Student: The target is a DUF1877 family protein from Pseudomonadota, possibly just one domain of it.

Target sequence: MINFNLQSYDENMYGLVFEFATPPFKDNVWNMTSKYLTEGAFCFIEGIIYNNVPKYQNFGHWGKTEIDKEQWSLIKSALLILKSKVDHAKNLRELKPDLFDFKFISDDYLQEMAKKFSKSQPPFSQMISDFITWADENIQKYGSIYILGI

Starting minibinder: SAEEEVRDLVEEYQGGADLEDVLERLAPVYDRIFDDYDAMRAVMIELKKDPELKDAFVDAMQAR

Co-folded model of the target and the binder:
Amino acid sequence: MINFNLQSYDENMYGLVFEFATPPFKDNVWNMTSKYLTEGAFCFIEGIIYNNVPKYQNFGHWGKTEIDKEQWSLIKSALLILKSKVDHAKNLRELKPDLFDFKFISDDYLQEMAKKFSKSQPPFSQMISDFITWADENIQKYGSIYILGI
Amino acid sequence: SAEEEVRDLVEEYQGGADLEDVLERLAPVYDRIFDDYDAMRAVMIELKKDPELKDAFVDAMQAR
């Protein structure tokens, strides 16, 4: 099953992850506020960022993107809508319009989510809440956040 | 393969090859595979073995 946990830096962190950091962002170094999601988890919300942040469309999946307060407001609104749809969905097909046209969701992750949808639904919904909570707090405190691609 | 080409370039960089030369040789590999997610993912795994090189490549691509 996909690991949806929004996690703090861990020296045992391994594999491809999306990292979320706060300014000042210097030398791409983890700090105490940094969080990460697995590739398999983040890909289910990445499309919202891609569609609402034009500069993320410029290599953001792989590179570095700063998200300001105005952009975050757009992302948050869309994430809350997605969370509501996730909470009411009976299967992955009901989420198709929100997920299936995004080019960075691999078929393997879609199949894994579909096979375990009822077990994945609560942690997926919780990930959306946890990401919103982290981003809200840090946008308010620092003015922006960074998304570091894989 | 693109993965093998990038692995060789990472090894050349770690052996002392010039950064700008390595970046110039990485660019056409990217241009060849940018629509192929599995190939891109494999290439980025190889680049991540040298985080400084990966960061330089990312900066170069985002500057284009």

Tutor: All structures and outcomes here come from computational prediction rather than from an assay.

Student: Is K48T+V58F in the binder predicted to enhance affinity, harm it or leave it alone?

Tutor: It harms predicted affinity severely. In helix 3, binder K48 only grazes target L16, while V58 in helix 4 rests against target F59 and G63. The new design has no reliable pose. Phenylalanine may be too bulky there, but the mutations' effects cannot be separated.

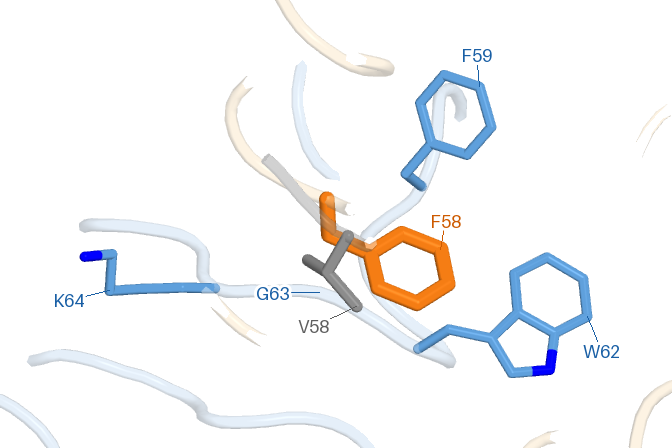
V58F near target F59, W62, G63 and K64, with the old side chain gray, the new one orange and target residues blue. In every panel, a dashed line is a polar contact in that particular model; the text goes by what most predictions agree on, which may be fewer bonds.

Student: True or false: Q62Y weakens predicted binding.

Tutor: True. Binder Q62, in helix 4, hydrogen-bonds to the backbone of target N58 and K64 and lies against F59 and G63. Tyrosine touches target N58 and F59 but loses the hydrogen bonds, which its ring apparently cannot make up for.

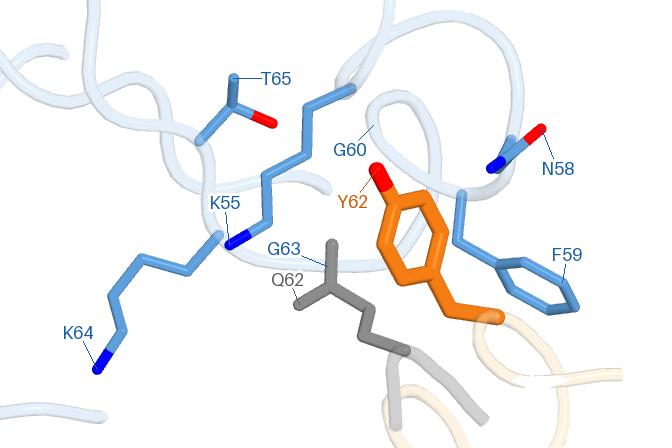
Q62Y beside target N58, F59, G63 and K64.

Student: How does Y30F+Q62N compare with the best design so far?

Tutor: It is predicted to bind more weakly. In helix 2, binder Y30 leans on target F59, whereas F30 has no lasting contact. The shorter binder N62 hydrogen-bonds to target N58 but no longer reaches K64. Either loss could matter.

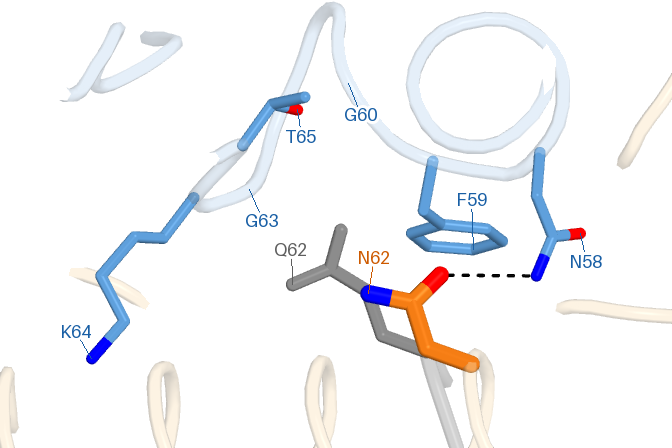
Q62N beside target N58, F59 and K64.

Student: How would you classify Q62H?

Tutor: Detrimental, by prediction. Histidine touches only target F59 and makes none of glutamine's hydrogen bonds. Polarity alone seems insufficient; the side chain probably needs the reach and flexibility to meet the target loop's backbone.

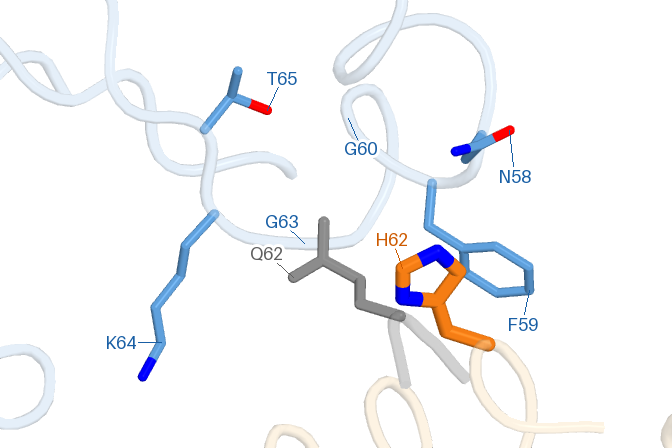
Q62H beside target N58, F59 and K64.

Student: True or false: M40G makes a weaker binder.

Tutor: False; predicted binding barely shifts. Binder M40, in helix 3, lies against target F59 and W62. Glycine only brushes W62, but binder Y30 gains a hydrogen bond to that tryptophan, perhaps compensating. The starting design stays.

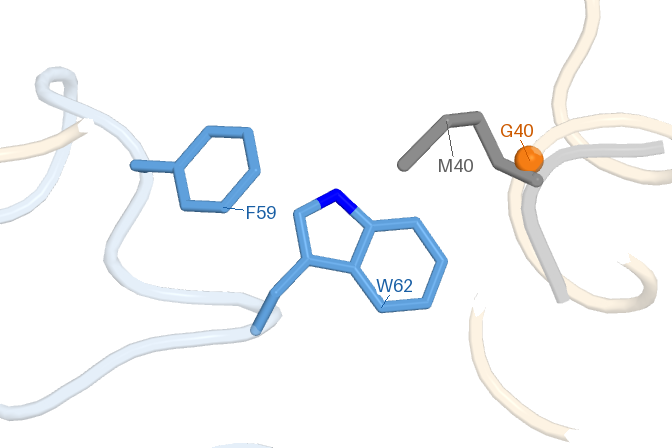
M40G beside target F59 and W62.

Student: How does the R41I variant bind?

Tutor: More weakly than the best design so far, in the model. Binder R41, in helix 3, rests on target L16 and forms a salt bridge with E39. Isoleucine cannot pair with that charge, and no dependable pose emerges.

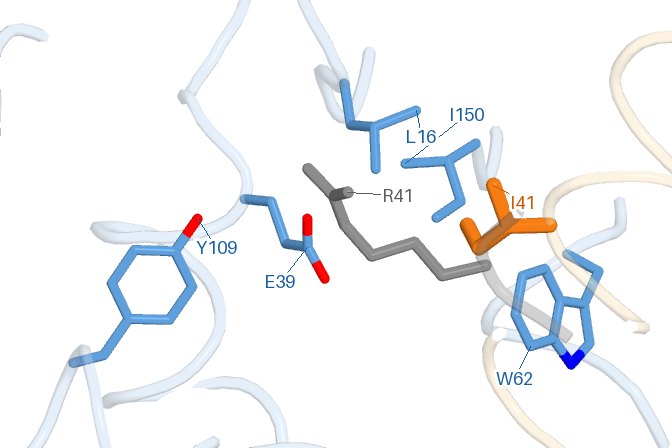
R41I near target L16, E39 and W62.

Student: Is M40T+M44W enhancing, neutral or detrimental?

Tutor: Neutral in prediction, so it is not kept. Binder T40 retains target W62 but loses F59. A helical turn along, binder M44 touches only target W62, while W44 adds F59 and I150, including a hydrogen bond to the I150 backbone. However, binder Y37 loses target H61 and W62, so gains and losses may cancel.

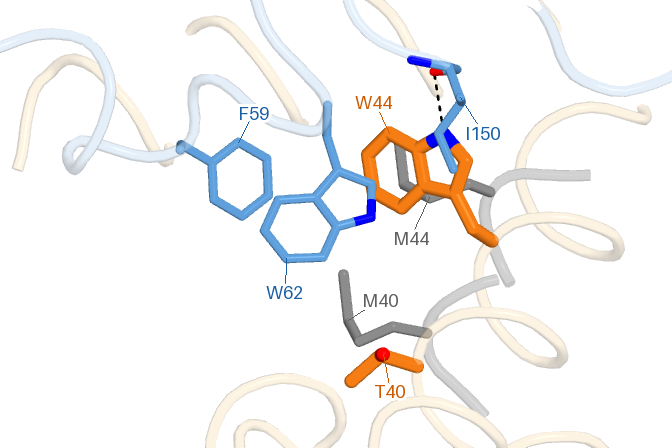
M40T+M44W beside target F59, W62 and I150.

Student: True or false: R41Q lowers affinity.

Tutor: True, as modelled, and the pose is uncertain. Glutamine is polar but uncharged, so it cannot reproduce the salt bridge to target E39. This suggests the charge itself matters.

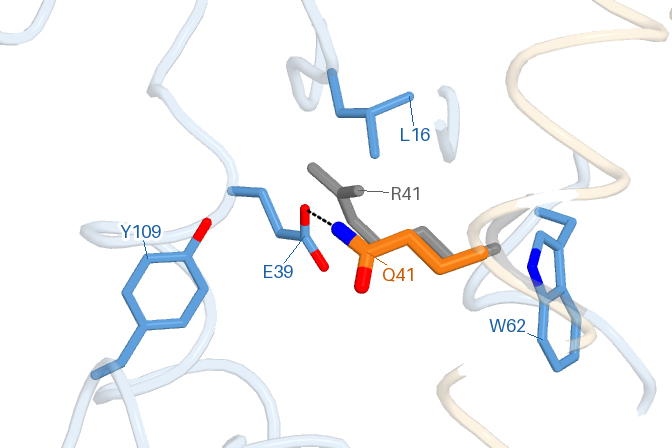
R41Q near target L16 and E39.

Student: Describe how Y37W+Q62R binds.

Tutor: About as well as the best design so far, by prediction, so neither mutation is retained. In helix 3, binder W37 sits against target H61, W62 and F104 as tyrosine does, but lacks its hydrogen bonds to E39 and H61. Binder R62 preserves the bonds to the target's N58 and K64 backbone and adds one to T65. That fits the need for a long, flexible donor, though the mutations could offset each other.

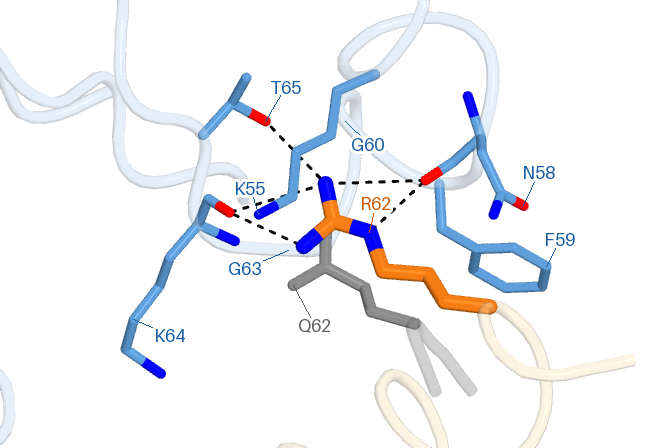
Q62R beside target N58, F59, K64 and T65.

Student: Which class does R41E fall into?

Tutor: It is predicted to be detrimental. Glutamate still touches target L16, but puts a negative charge beside E39, so attraction likely becomes repulsion. Binder Y37 also loses its hydrogen bond to target H61.

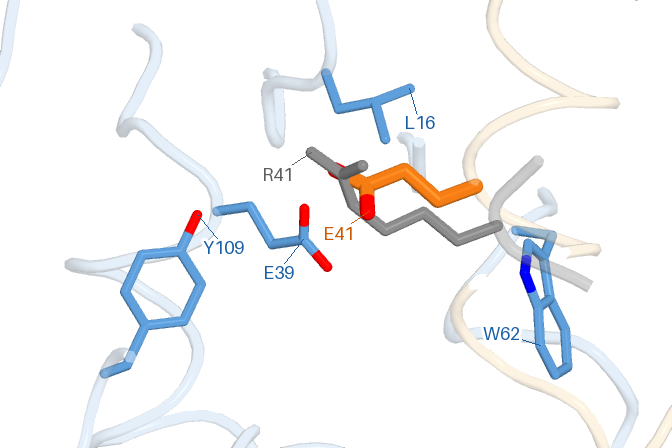
R41E near target L16 and E39.

Student: True or false: D55S weakens the interaction.

Tutor: False; computed binding hardly moves, and the aspartate stays. At this helix 4 position of the binder, both residues merely skim target N28, leaving little to gain or lose.

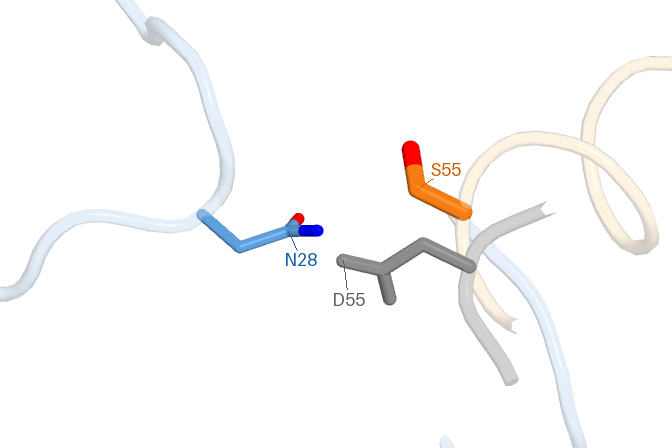
D55S near target N28.

Student: How does A60F compare?

Tutor: It is expected to bind much as the best design so far does, and is left out. Neither alanine nor phenylalanine at this helix 4 position keeps contact with the target, so the ring has nothing to work on.

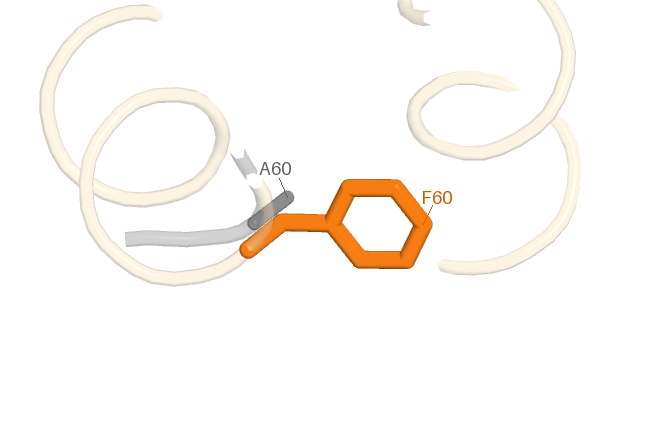
A60F, with no target residue close enough to be drawn.

Student: Does M44E+K54P enhance binding, harm it or do neither?

Tutor: The prediction is strongly detrimental, without a trustworthy pose. Binder M44 lies on target W62, and K54, in helix 4, hydrogen-bonds to the backbone of target I150. Glutamate brings charge to a hydrophobic contact, and proline may distort the helix. Either could be responsible.

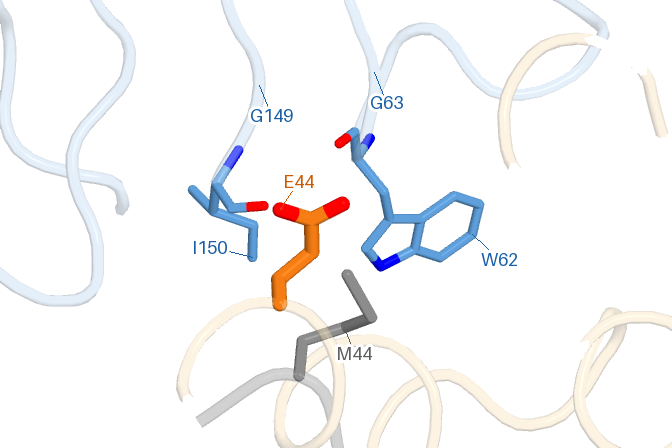
M44E near target W62 and I150.

Student: True or false: F57Y makes a weaker binder.

Tutor: False, it is predicted to bind more strongly and becomes the best design so far. Both rings sit against target F59 from helix 4. The added hydroxyl finds no evident target partner, so the contacts do not explain the gain.

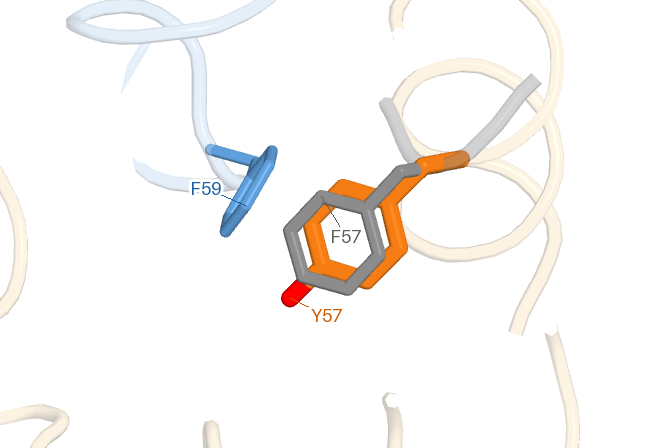
F57Y beside target F59.

Student: With F57Y in place, how does D55S bind?

Tutor: About the same as the best design so far, in the model. Binder D55 now hydrogen-bonds to target N28, which serine only grazes, and binder R41 loses contact with target W62. Neither loss seems costly, and the mutation is not adopted.

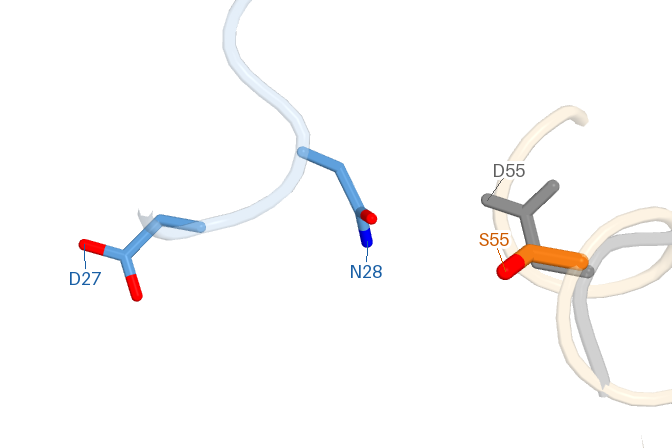
D55S near target D27 and N28.

Student: How would you classify K54W?

Tutor: Enhancing, by prediction, and it joins F57Y in the best design so far. Lysine's hydrogen bond to the target's I150 backbone gives way to tryptophan lying against target W62. Binder Y30 also gains a hydrogen bond to target W62, and binder F34 reaches target K103, while some other packing is lost. Burying a large ring plausibly outweighs those losses.

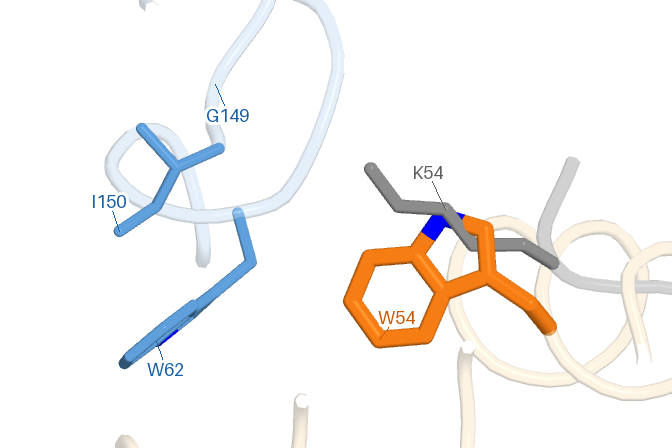
K54W beside target W62, G149 and I150.

Student: True or false: I45Y+D55S weakens binding.

Tutor: False; predicted binding is far stronger, and both mutations are carried forward. In helix 3, binder I45 scarcely reaches target L16, whereas Y45 lies against Y14 and G15. Binder D55 has no stable contact at this stage, but S55 touches target N28 and hydrogen-bonds to K64 and the backbone of D27.

The pose also shifts: binder Y37, M40 and R41 gain packing on target E39, F59 and W62 respectively, while binder Y30 lets go of target W62. D55S alone is neutral in earlier backgrounds, but I45Y is not tried alone, so the credit belongs to the pair.

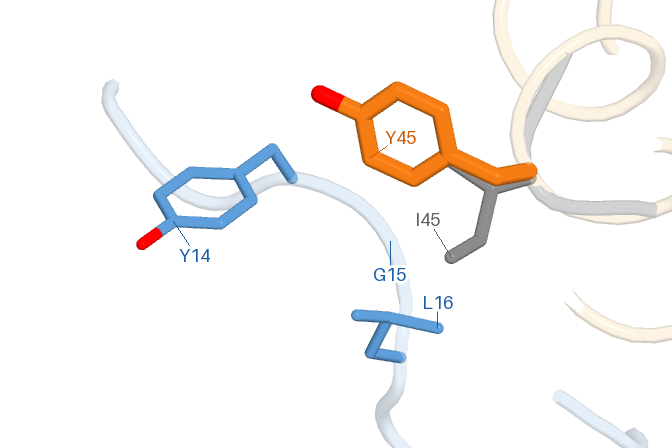
I45Y beside target Y14, G15 and L16, with the old binder laid onto the new pose.

Student: How does W54K compare with the best design so far?

Tutor: It is predicted to bind far more weakly, so tryptophan stays. In the shifted pose, binder W54 nestles among target N28, V29, G63, K64 and L148. Lysine instead hydrogen-bonds to the backbone of target G149 and I150, and binder K48 loses its bond to the backbone of target V17. Filling that space seems to matter more than lysine's polar contacts.

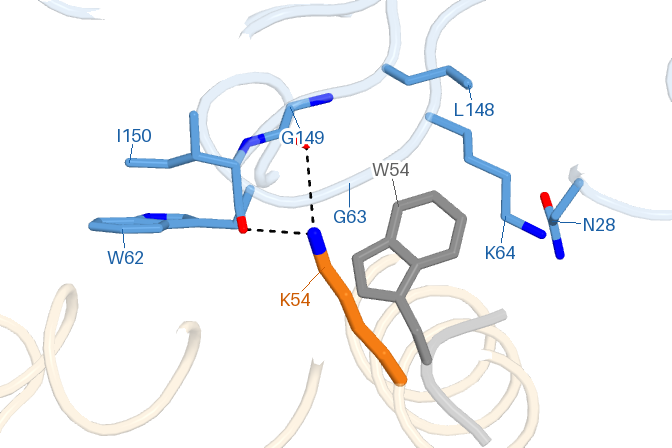
W54K among target N28, G63, K64, L148, G149 and I150.

Student: Which design is best overall?

Tutor: The one carrying I45Y+K54W+D55S+F57Y. It has a confidently modelled interface and is predicted to bind far better than the start.

Final sequence: SAEEEVRDLVEEYQGGADLEDVLERLAPVYDRIFDDYDAMRAVMYELKKDPELWSAYVDAMQAR

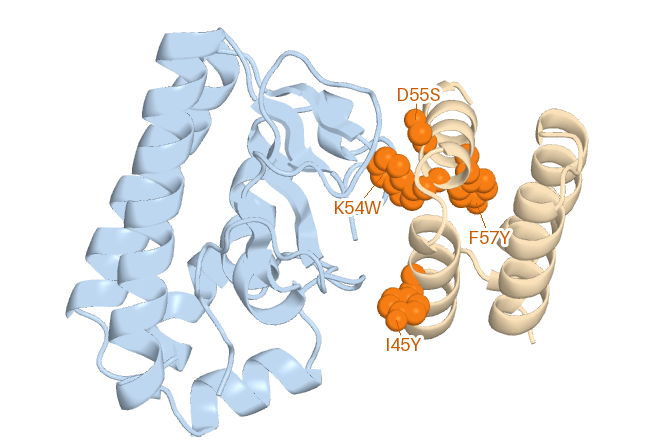
The whole final complex, with the target pale blue, the binder pale orange and side chains that differ from the start as orange spheres.

Student: What does this target want from a binder?

Tutor: The predictions favor binder helices 3 and 4 covering the target loop from N58 to G63, especially F59 and W62. On the binder, they favor arginine at 41 to pair with target E39, a long hydrogen-bond donor such as glutamine at 62 for the target's N58 and K64 backbone, and tryptophan at 54 to fill the space by target V29 and L148.

Tyrosine is preferred to phenylalanine at binder position 57, and an aromatic ring at 37 covers target H61, W62 and F104. Binder Y45 and S55, favored together, extend the interface to target Y14 and D27. Binder positions 40 and 60 appear tolerant.

The predictions argue against uncharged or acidic residues at binder position 41, rings or short side chains at 62, and a return to lysine at 54. Bulk at 58, threonine at 48, charge at 44 and proline at 54 also look risky, though each appears only in a paired change.